Edits to a nanobody against Caerostris speckle-type POZ protein-like B

The starting design is a 126-residue nanobody modelled against speckle-type POZ protein-like B from Caerostris, whose sequence here may cover just one domain. All structures and outcomes below are computed, and none has been confirmed by experiment.

Target sequence: MGIISNSIEYSNSMSSVRANKHIKKADDRSTCCGFMKSLKNIYDELLYSYSNGSNKTKYDEKKYSFLTCPSRPLKIALKRLLEDGILSDVCLRVGNESFPVHKSILSSRSPVFKNMFNNDMKEDRTIDISDLDAKLLGDLLLFMYTETVEDLRWESASDLFKASHLYQMMDLAKLCSTYLADNLCKTNVHNALSMSEKFSDENLKLTVQQFISDQSK

Starting design: EVQLQASGGGLVQAGGSLRLSCAASGRTSSIHAMAWFRQAPGKEREFVTAIIVASGFTSYTDSVKGRFTISRDNAKNTVYLEMNSLKPEDTAVYYCATRVKREPHFKASPEAYDYWGQGTQVTVSS

Co-folded model of the target and the binder:
């Protein structure tokens, strides 16, 4: 399937998914591919460490042949890296649920995580996360590794919108903001206005104000 | 299908050590994570520790951290629980469990685990 050039795929992904599952454009994919190229570089650095490091003795090479296969789609490889926790160098914890993850990927996607990992972390490779529940953290991580969000609904989009600002992930914030704007209704519009003002989201705010104006007519 | 056989329980004095094992058979290639849970009389089954098969990464509940060690023998599809500095509150039936569904985190809830062993009694006397 050829992906033709369009606007940044994740900023338009909900619209593009509804209209055409097989869309592609070189220029827009170029912009999205540029960010994916940064993830590719991080992935390649992790593979280099795997090839030369002691971590190689801890892994079943048969199960991890996808790490060396050049034809495997990058998003699938990054999702597997997240799921299996291989080459992880830090663990995030919410209650008793632990997420082995990769500092390089998180740092490249979130200035908050970048700063968090720049602090002197002794030998303790576990960081407690108190501002997200496990489901929301999982969704955030999936986006960081793959630029996808699964099963987006009003409440999950609202939660992710807030989390994206908390962790300074503006690409995710824009994706969630677009979903919220497209799905306004009488029961959620005041929450949407509040969020748009709190986070200075002018496009969402304008759409909410238009919706409220239309309701009074 | 995955079958699990847990063994190694027994009676031990406080401060002592025990080693539990859990051998997996059947469709063992489908196993994503292996865990130990425990259930004391009158209490709910609680998470103790888990290991992600692919990475060897481990997680522990706080009350056992530093005293218990989970490990896995990949060739034998067997997971072990080395229990040191045992306390009377560690007295419980210990269950091994496996999780097939791939997700990026350790689950602490029993309903997240697909296959369960029969359990082995550990009793720590004062």

The binder sits mainly on its CDR2 and CDR3 loops (numbering is sequential along each chain, not by an antibody scheme). In CDR2, I52, A54, S55 and F57 cover target Y64, D84 to I86, C91 and P100. In CDR3, R102 pairs with the target's helical E83 and D84, P104 touches target L82, and H105 and F106 follow the target strand from E97 to P100. Framework D62 adds a salt bridge to target R93.

Mutant 1. S29L/A54S is predicted to be strongly deleterious relative to the starting design, which is the first running best. S29 in CDR1 has no stable contact, whereas A54 rests against target Y64 and D84 and hydrogen bonds to Y64 through its backbone. The mutant cannot be placed reliably. Serine may suit that snug site poorly, but neither edit is tested alone.

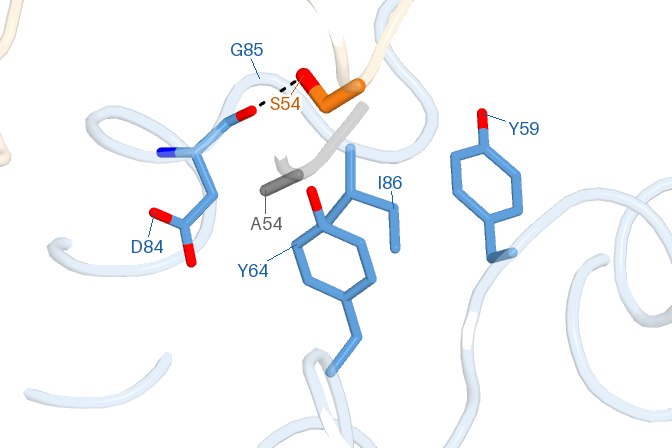
A54S beside target Y64, D84 and I86, with the old side chain gray, the new one orange and target residues blue. Only one of the repeated predictions is pictured each time, with dashes for its possible hydrogen bonds; the text follows the consensus of the predictions, so the two can differ.

Mutant 2. With S55T, computed binding goes down sharply. S55 hydrogen bonds to the backbone of target D84, lies against target G85 and I86, and uses its own backbone to bond with target Y64. Threonine keeps the hydroxyl, yet no dependable binding mode emerges, suggesting that its extra methyl group does not fit so near the target backbone.

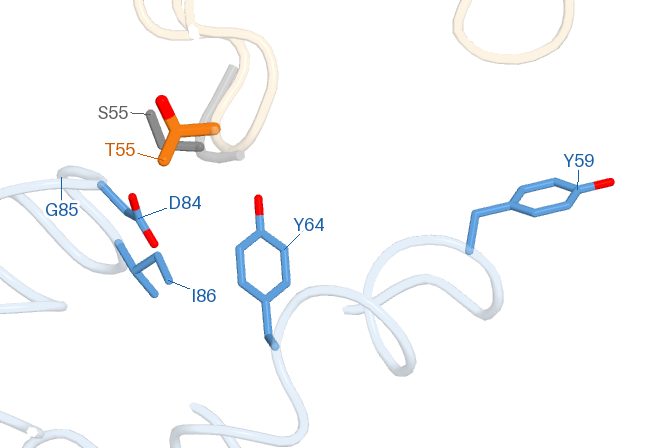
S55T with target Y64, D84, G85 and I86.

Mutant 3. I52Y is computed to be highly unfavorable. Tyrosine keeps the isoleucine's contacts with target D84 and P100 and also reaches G85. Some contacts appear elsewhere, but binder S55 leaves target I86 and binder R102 loses its salt bridge to target E83. The larger ring may be accommodated at the expense of other interactions.

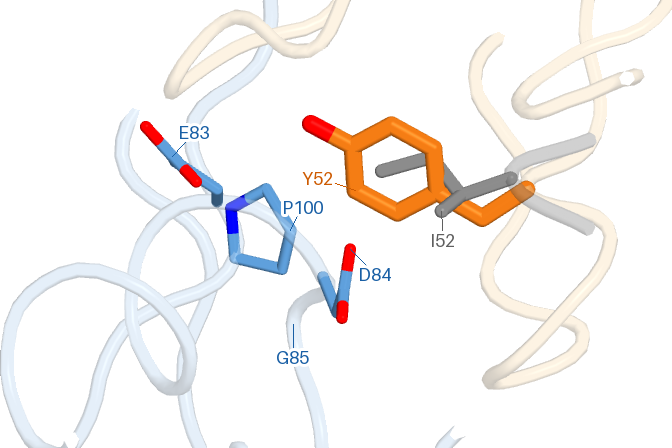
I52Y with target E83, D84, G85 and P100.

Mutant 4. Predicted affinity is far lower for A54P/S55T. The original pair holds CDR2 against target Y64 and D84 to I86, and the mutant has no credible placement. Proline lacks a backbone NH and restricts loop shape, but S55T is already very costly alone, so the proline's share is unknown.

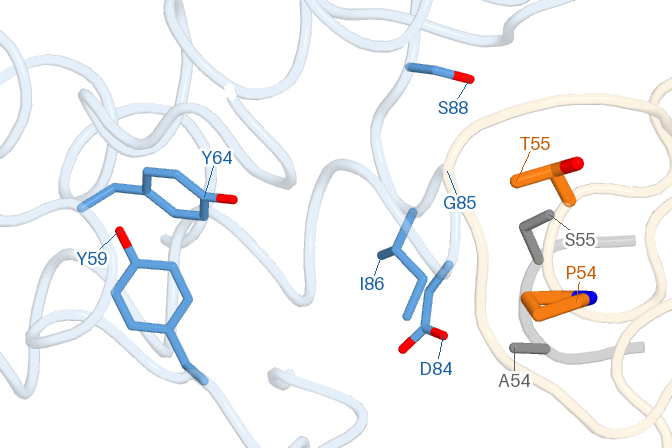
A54P/S55T with target Y64, D84, G85 and I86.

Mutant 5. R102Y greatly reduces predicted binding. Although R102 lies near the like charge of target R80, it forms salt bridges with target E83 and D84. With tyrosine the modelled complex is uncertain, plausibly because a neutral ring cannot replace that charge pairing.

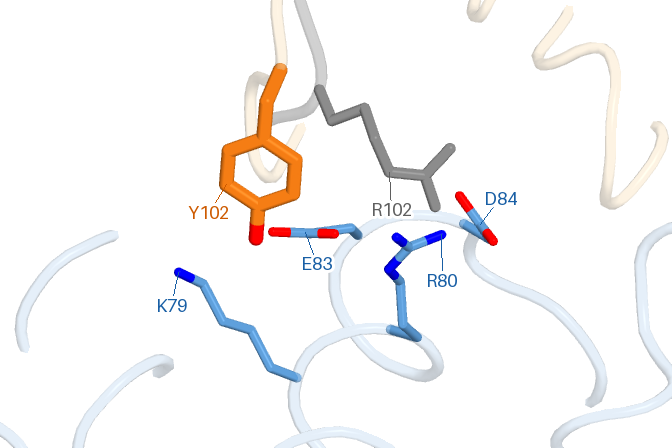
R102Y laid onto the earlier design's pose, with target K79, R80, E83 and D84.

Mutant 6. I52T is predicted to be strongly deleterious. Isoleucine sits against target D84 and P100, while the smaller, more polar threonine leaves the binder without a well-defined position. Together with mutant 3, this suggests a site suited to a medium-sized nonpolar side chain.

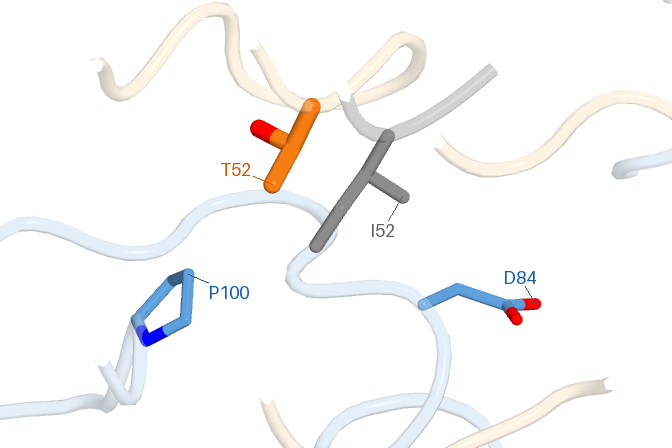
I52T with target D84 and P100.

Mutant 7. For I52Y/P104H, predicted affinity is lower. Y52 touches target P100 but gives up D84. H104 keeps the proline's contact with target L82, adds F99 and G138, and hydrogen bonds to the G138 backbone. The loss is milder than for I52Y alone, so reaching this patch may partly offset the tyrosine.

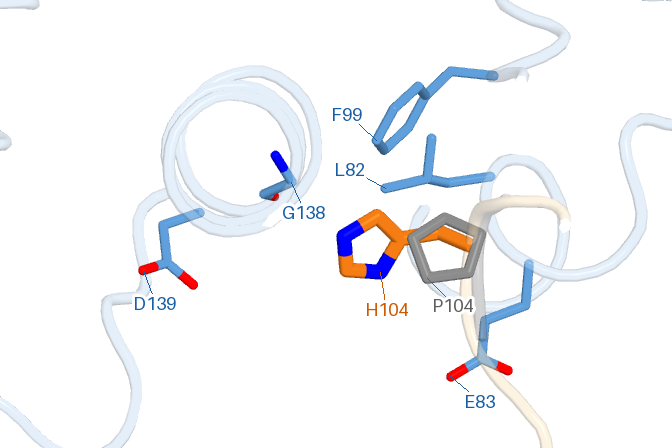
P104H with target L82, F99 and G138.

Mutant 8. H105F/K107T is predicted to be beneficial, and both edits are carried into the new running best. H105 hydrogen bonds to target E97 and leans on E97 and F99, whereas F105 settles against target L82, F99 and G138, a largely nonpolar patch that should suit a phenyl ring. K107 only grazes target E97, while T107 bonds to it through the backbone. The gain comes despite lost backbone hydrogen bonds from binder A54 to target Y64 and binder F106 to target S98. This mutant alone cannot divide the credit between its edits.

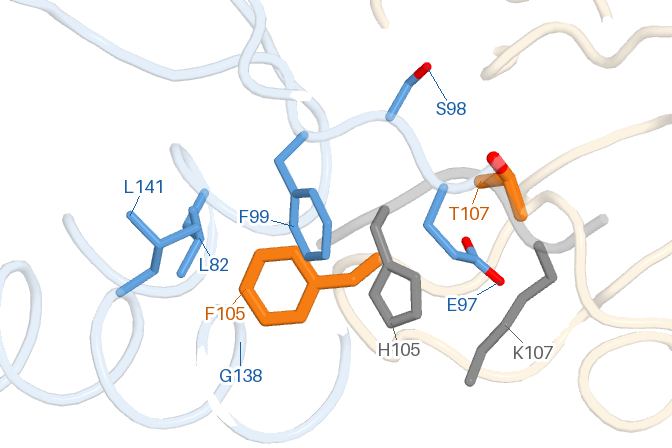
H105F/K107T with target L82, E97, F99 and G138.

Mutant 9. Computed binding drops far below the running best with I52R/F105N. I52 contacts target D84, and F105 covers target L82, F99 and G138. Arginine could in principle pair with that aspartate, but no trustworthy complex results. Both edits remove a nonpolar side chain, and either could be responsible.

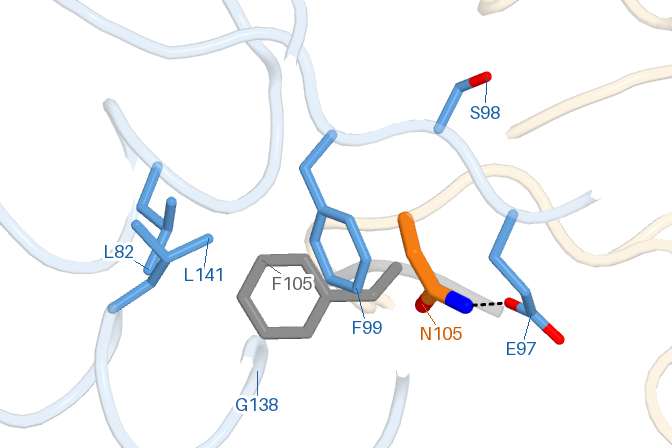
F105N, from the double mutant, with target L82, E97, F99 and G138.

Mutant 10. F105N alone is computed to be highly unfavorable. Asparagine stays on target F99 and hydrogen bonds to E97, but abandons L82 and G138. The binder shifts, and its F106 regains the backbone bond with target S98. The added hydrogen bonds apparently do not repay the lost nonpolar packing.

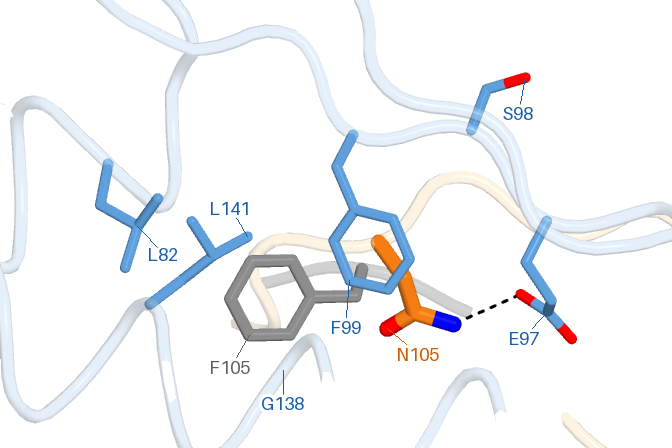
F105N with target L82, E97, S98, F99 and G138.

Mutant 11. P104S improves predicted binding and joins the running best. Neither proline nor serine holds a steady target contact in this background, so direct contacts do not explain the gain. Nearby, binder F106 trades target A134 for F99 and G138, and binder T107 adds a side-chain hydrogen bond to target E97. Releasing the proline's constraint may let CDR3 settle better.

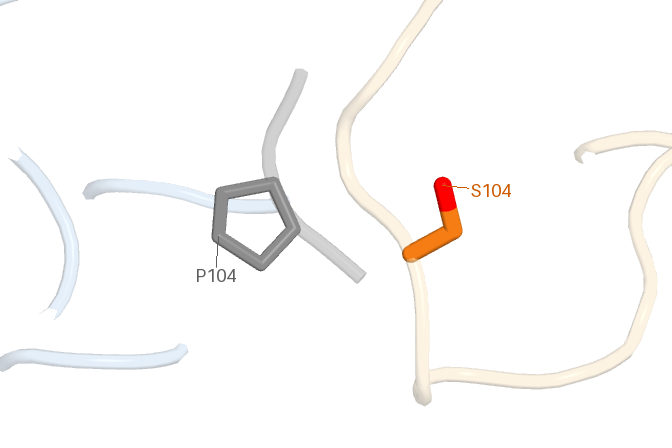
P104S with the old binder laid onto the new pose and no target residue near enough to draw.

Mutant 12. Predicted affinity is much lower with F105E/A108T. In the running best, F105 nestles among target L82, E83, F99, G138 and L142, and A108 lies against target N96 and E97, with a backbone bond to the latter. The mutant finds no reliable placement. A carboxylate near target E83 and E97 is a likely liability, though the threonine may contribute.

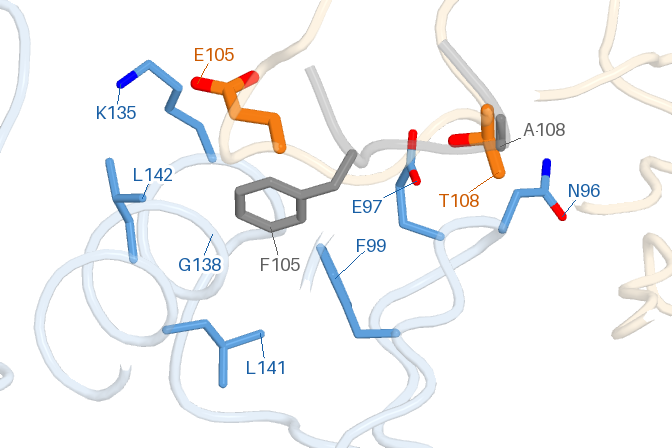
F105E/A108T laid onto the earlier design's pose, with target N96, E97, F99, G138 and L142.

Mutant 13. F105H/T107K, which restores the starting residues at these positions, is predicted to be strongly deleterious. H105 returns to target E97 and F99, losing L82, E83, G138 and L142, and K107 gives up the threonine's hydrogen bonds to target E97. Binder F106 recovers its backbone bond with target S98, which again appears to be poor compensation.

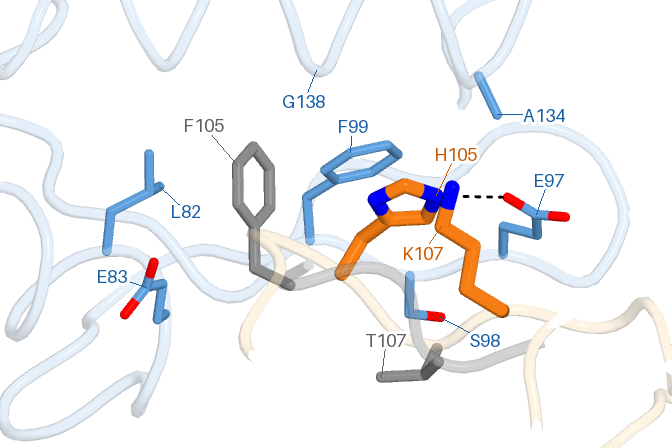
F105H/T107K with target L82, E97, S98, F99 and G138.

Mutant 14. F105P/F106V leaves predicted binding about unchanged, so the running best stands. P105 forgoes the phenylalanine's helical contacts and lies along target E97, S98 and F99. V106 exchanges packing against target E97, F99 and G138 for a backbone bond with S98. Binder S104 now touches target L82, while binder R102 loses its bridge to target E83. This nonpolar pair seems to offer an alternative fit that needs no aromatic ring.

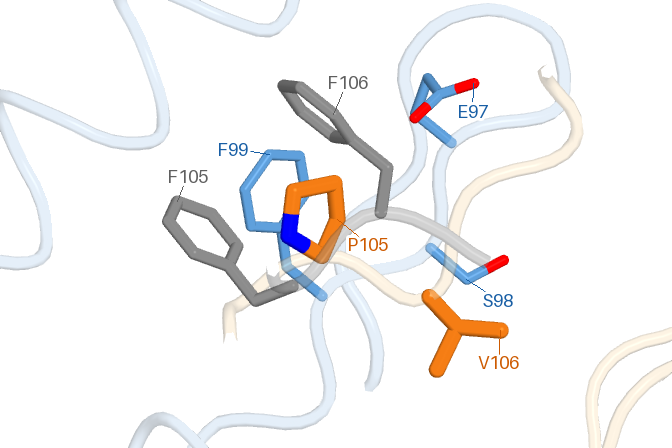
F105P/F106V with the old binder laid onto the new pose, beside target E97, S98 and F99.

Mutant 15. Computed binding goes down steeply for F105Q/A108R. The edits put an amide where F105 meets the target's nonpolar patch, and a long charged chain where A108 sits close to target N96 and E97. No convincing pose is found. Lost packing, crowding or both could account for it.

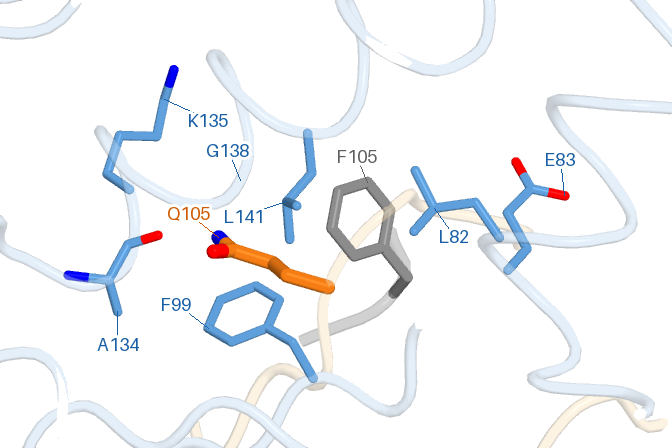
F105Q with target L82, E83, F99 and G138.

Mutant 16. F105H alone greatly reduces predicted binding. Of the phenylalanine's target contacts, histidine retains only F99, and binder T107 loses its side-chain bond to target E97. Because S104 and T107 are still present, the loss traces to position 105. A flat ring seems insufficient there when it is polar.

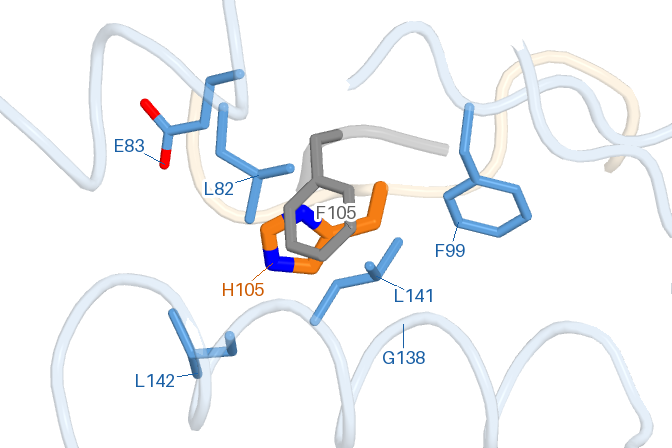
F105H with target L82, E83, F99, G138 and L142.

Mutant 17. F57L/R99T is computed to be highly unfavorable. Binder F57 spans target C91, S98 and P100, while binder R99 only brushes target E83. The mutant cannot be positioned with confidence. Leucine may cover the strand surface less well, or the arginine may help shape CDR3, and the paired edits leave this unresolved.

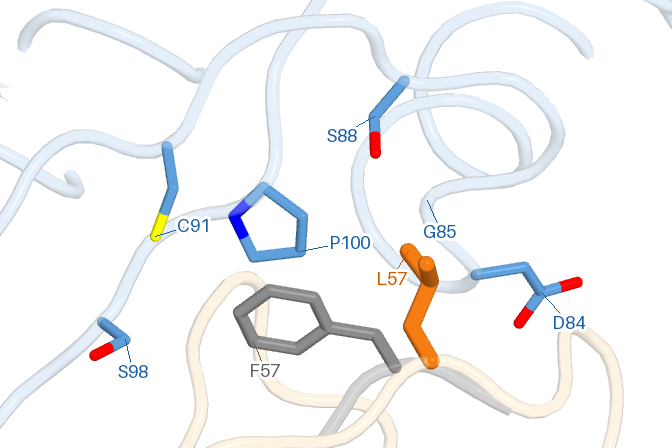
F57L with target C91, S98 and P100.

The best design overall is mutant 11, which carries P104S/H105F/K107T and has much higher predicted affinity than the start. Its interface is modelled with confidence, and all its edits lie in CDR3.

Final design: EVQLQASGGGLVQAGGSLRLSCAASGRTSSIHAMAWFRQAPGKEREFVTAIIVASGFTSYTDSVKGRFTISRDNAKNTVYLEMNSLKPEDTAVYYCATRVKRESFFTASPEAYDYWGQGTQVTVSS

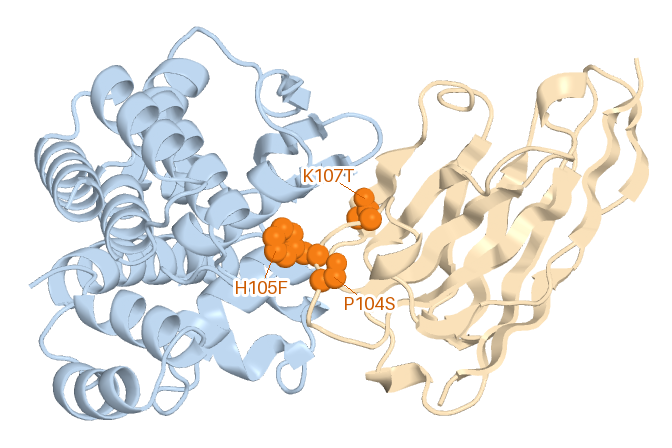
The whole final complex, with the target pale blue, the binder pale orange and the side chains changed by P104S/H105F/K107T as orange spheres.

Against this target, the predictions favor a nonpolar side chain at binder position 105, with phenylalanine covering target L82, F99, G138 and L142. Proline paired with V106 does about as well through different contacts. Histidine and asparagine each cost heavily at 105, and glutamate and glutamine fare badly too, although they are tried only alongside other edits. Next to F105, serine is favored over proline at 104, and binder T107, A108 and S109 hydrogen bond to target E97. The separate value of threonine at 107 is untested.

Elsewhere the predictions favor what the starting design already offers: a medium aliphatic residue at 52 against target D84 and P100, a small serine at 55 against target D84 to I86, and arginine at 102 facing target E83 and D84. Binder A54 and F57 also look worth keeping, on the weaker evidence of paired edits. The changes to avoid are added bulk in the close-fitting CDR2, loss of the positive charge at 102, and trading nonpolar packing at 52 or 105 for a polar group.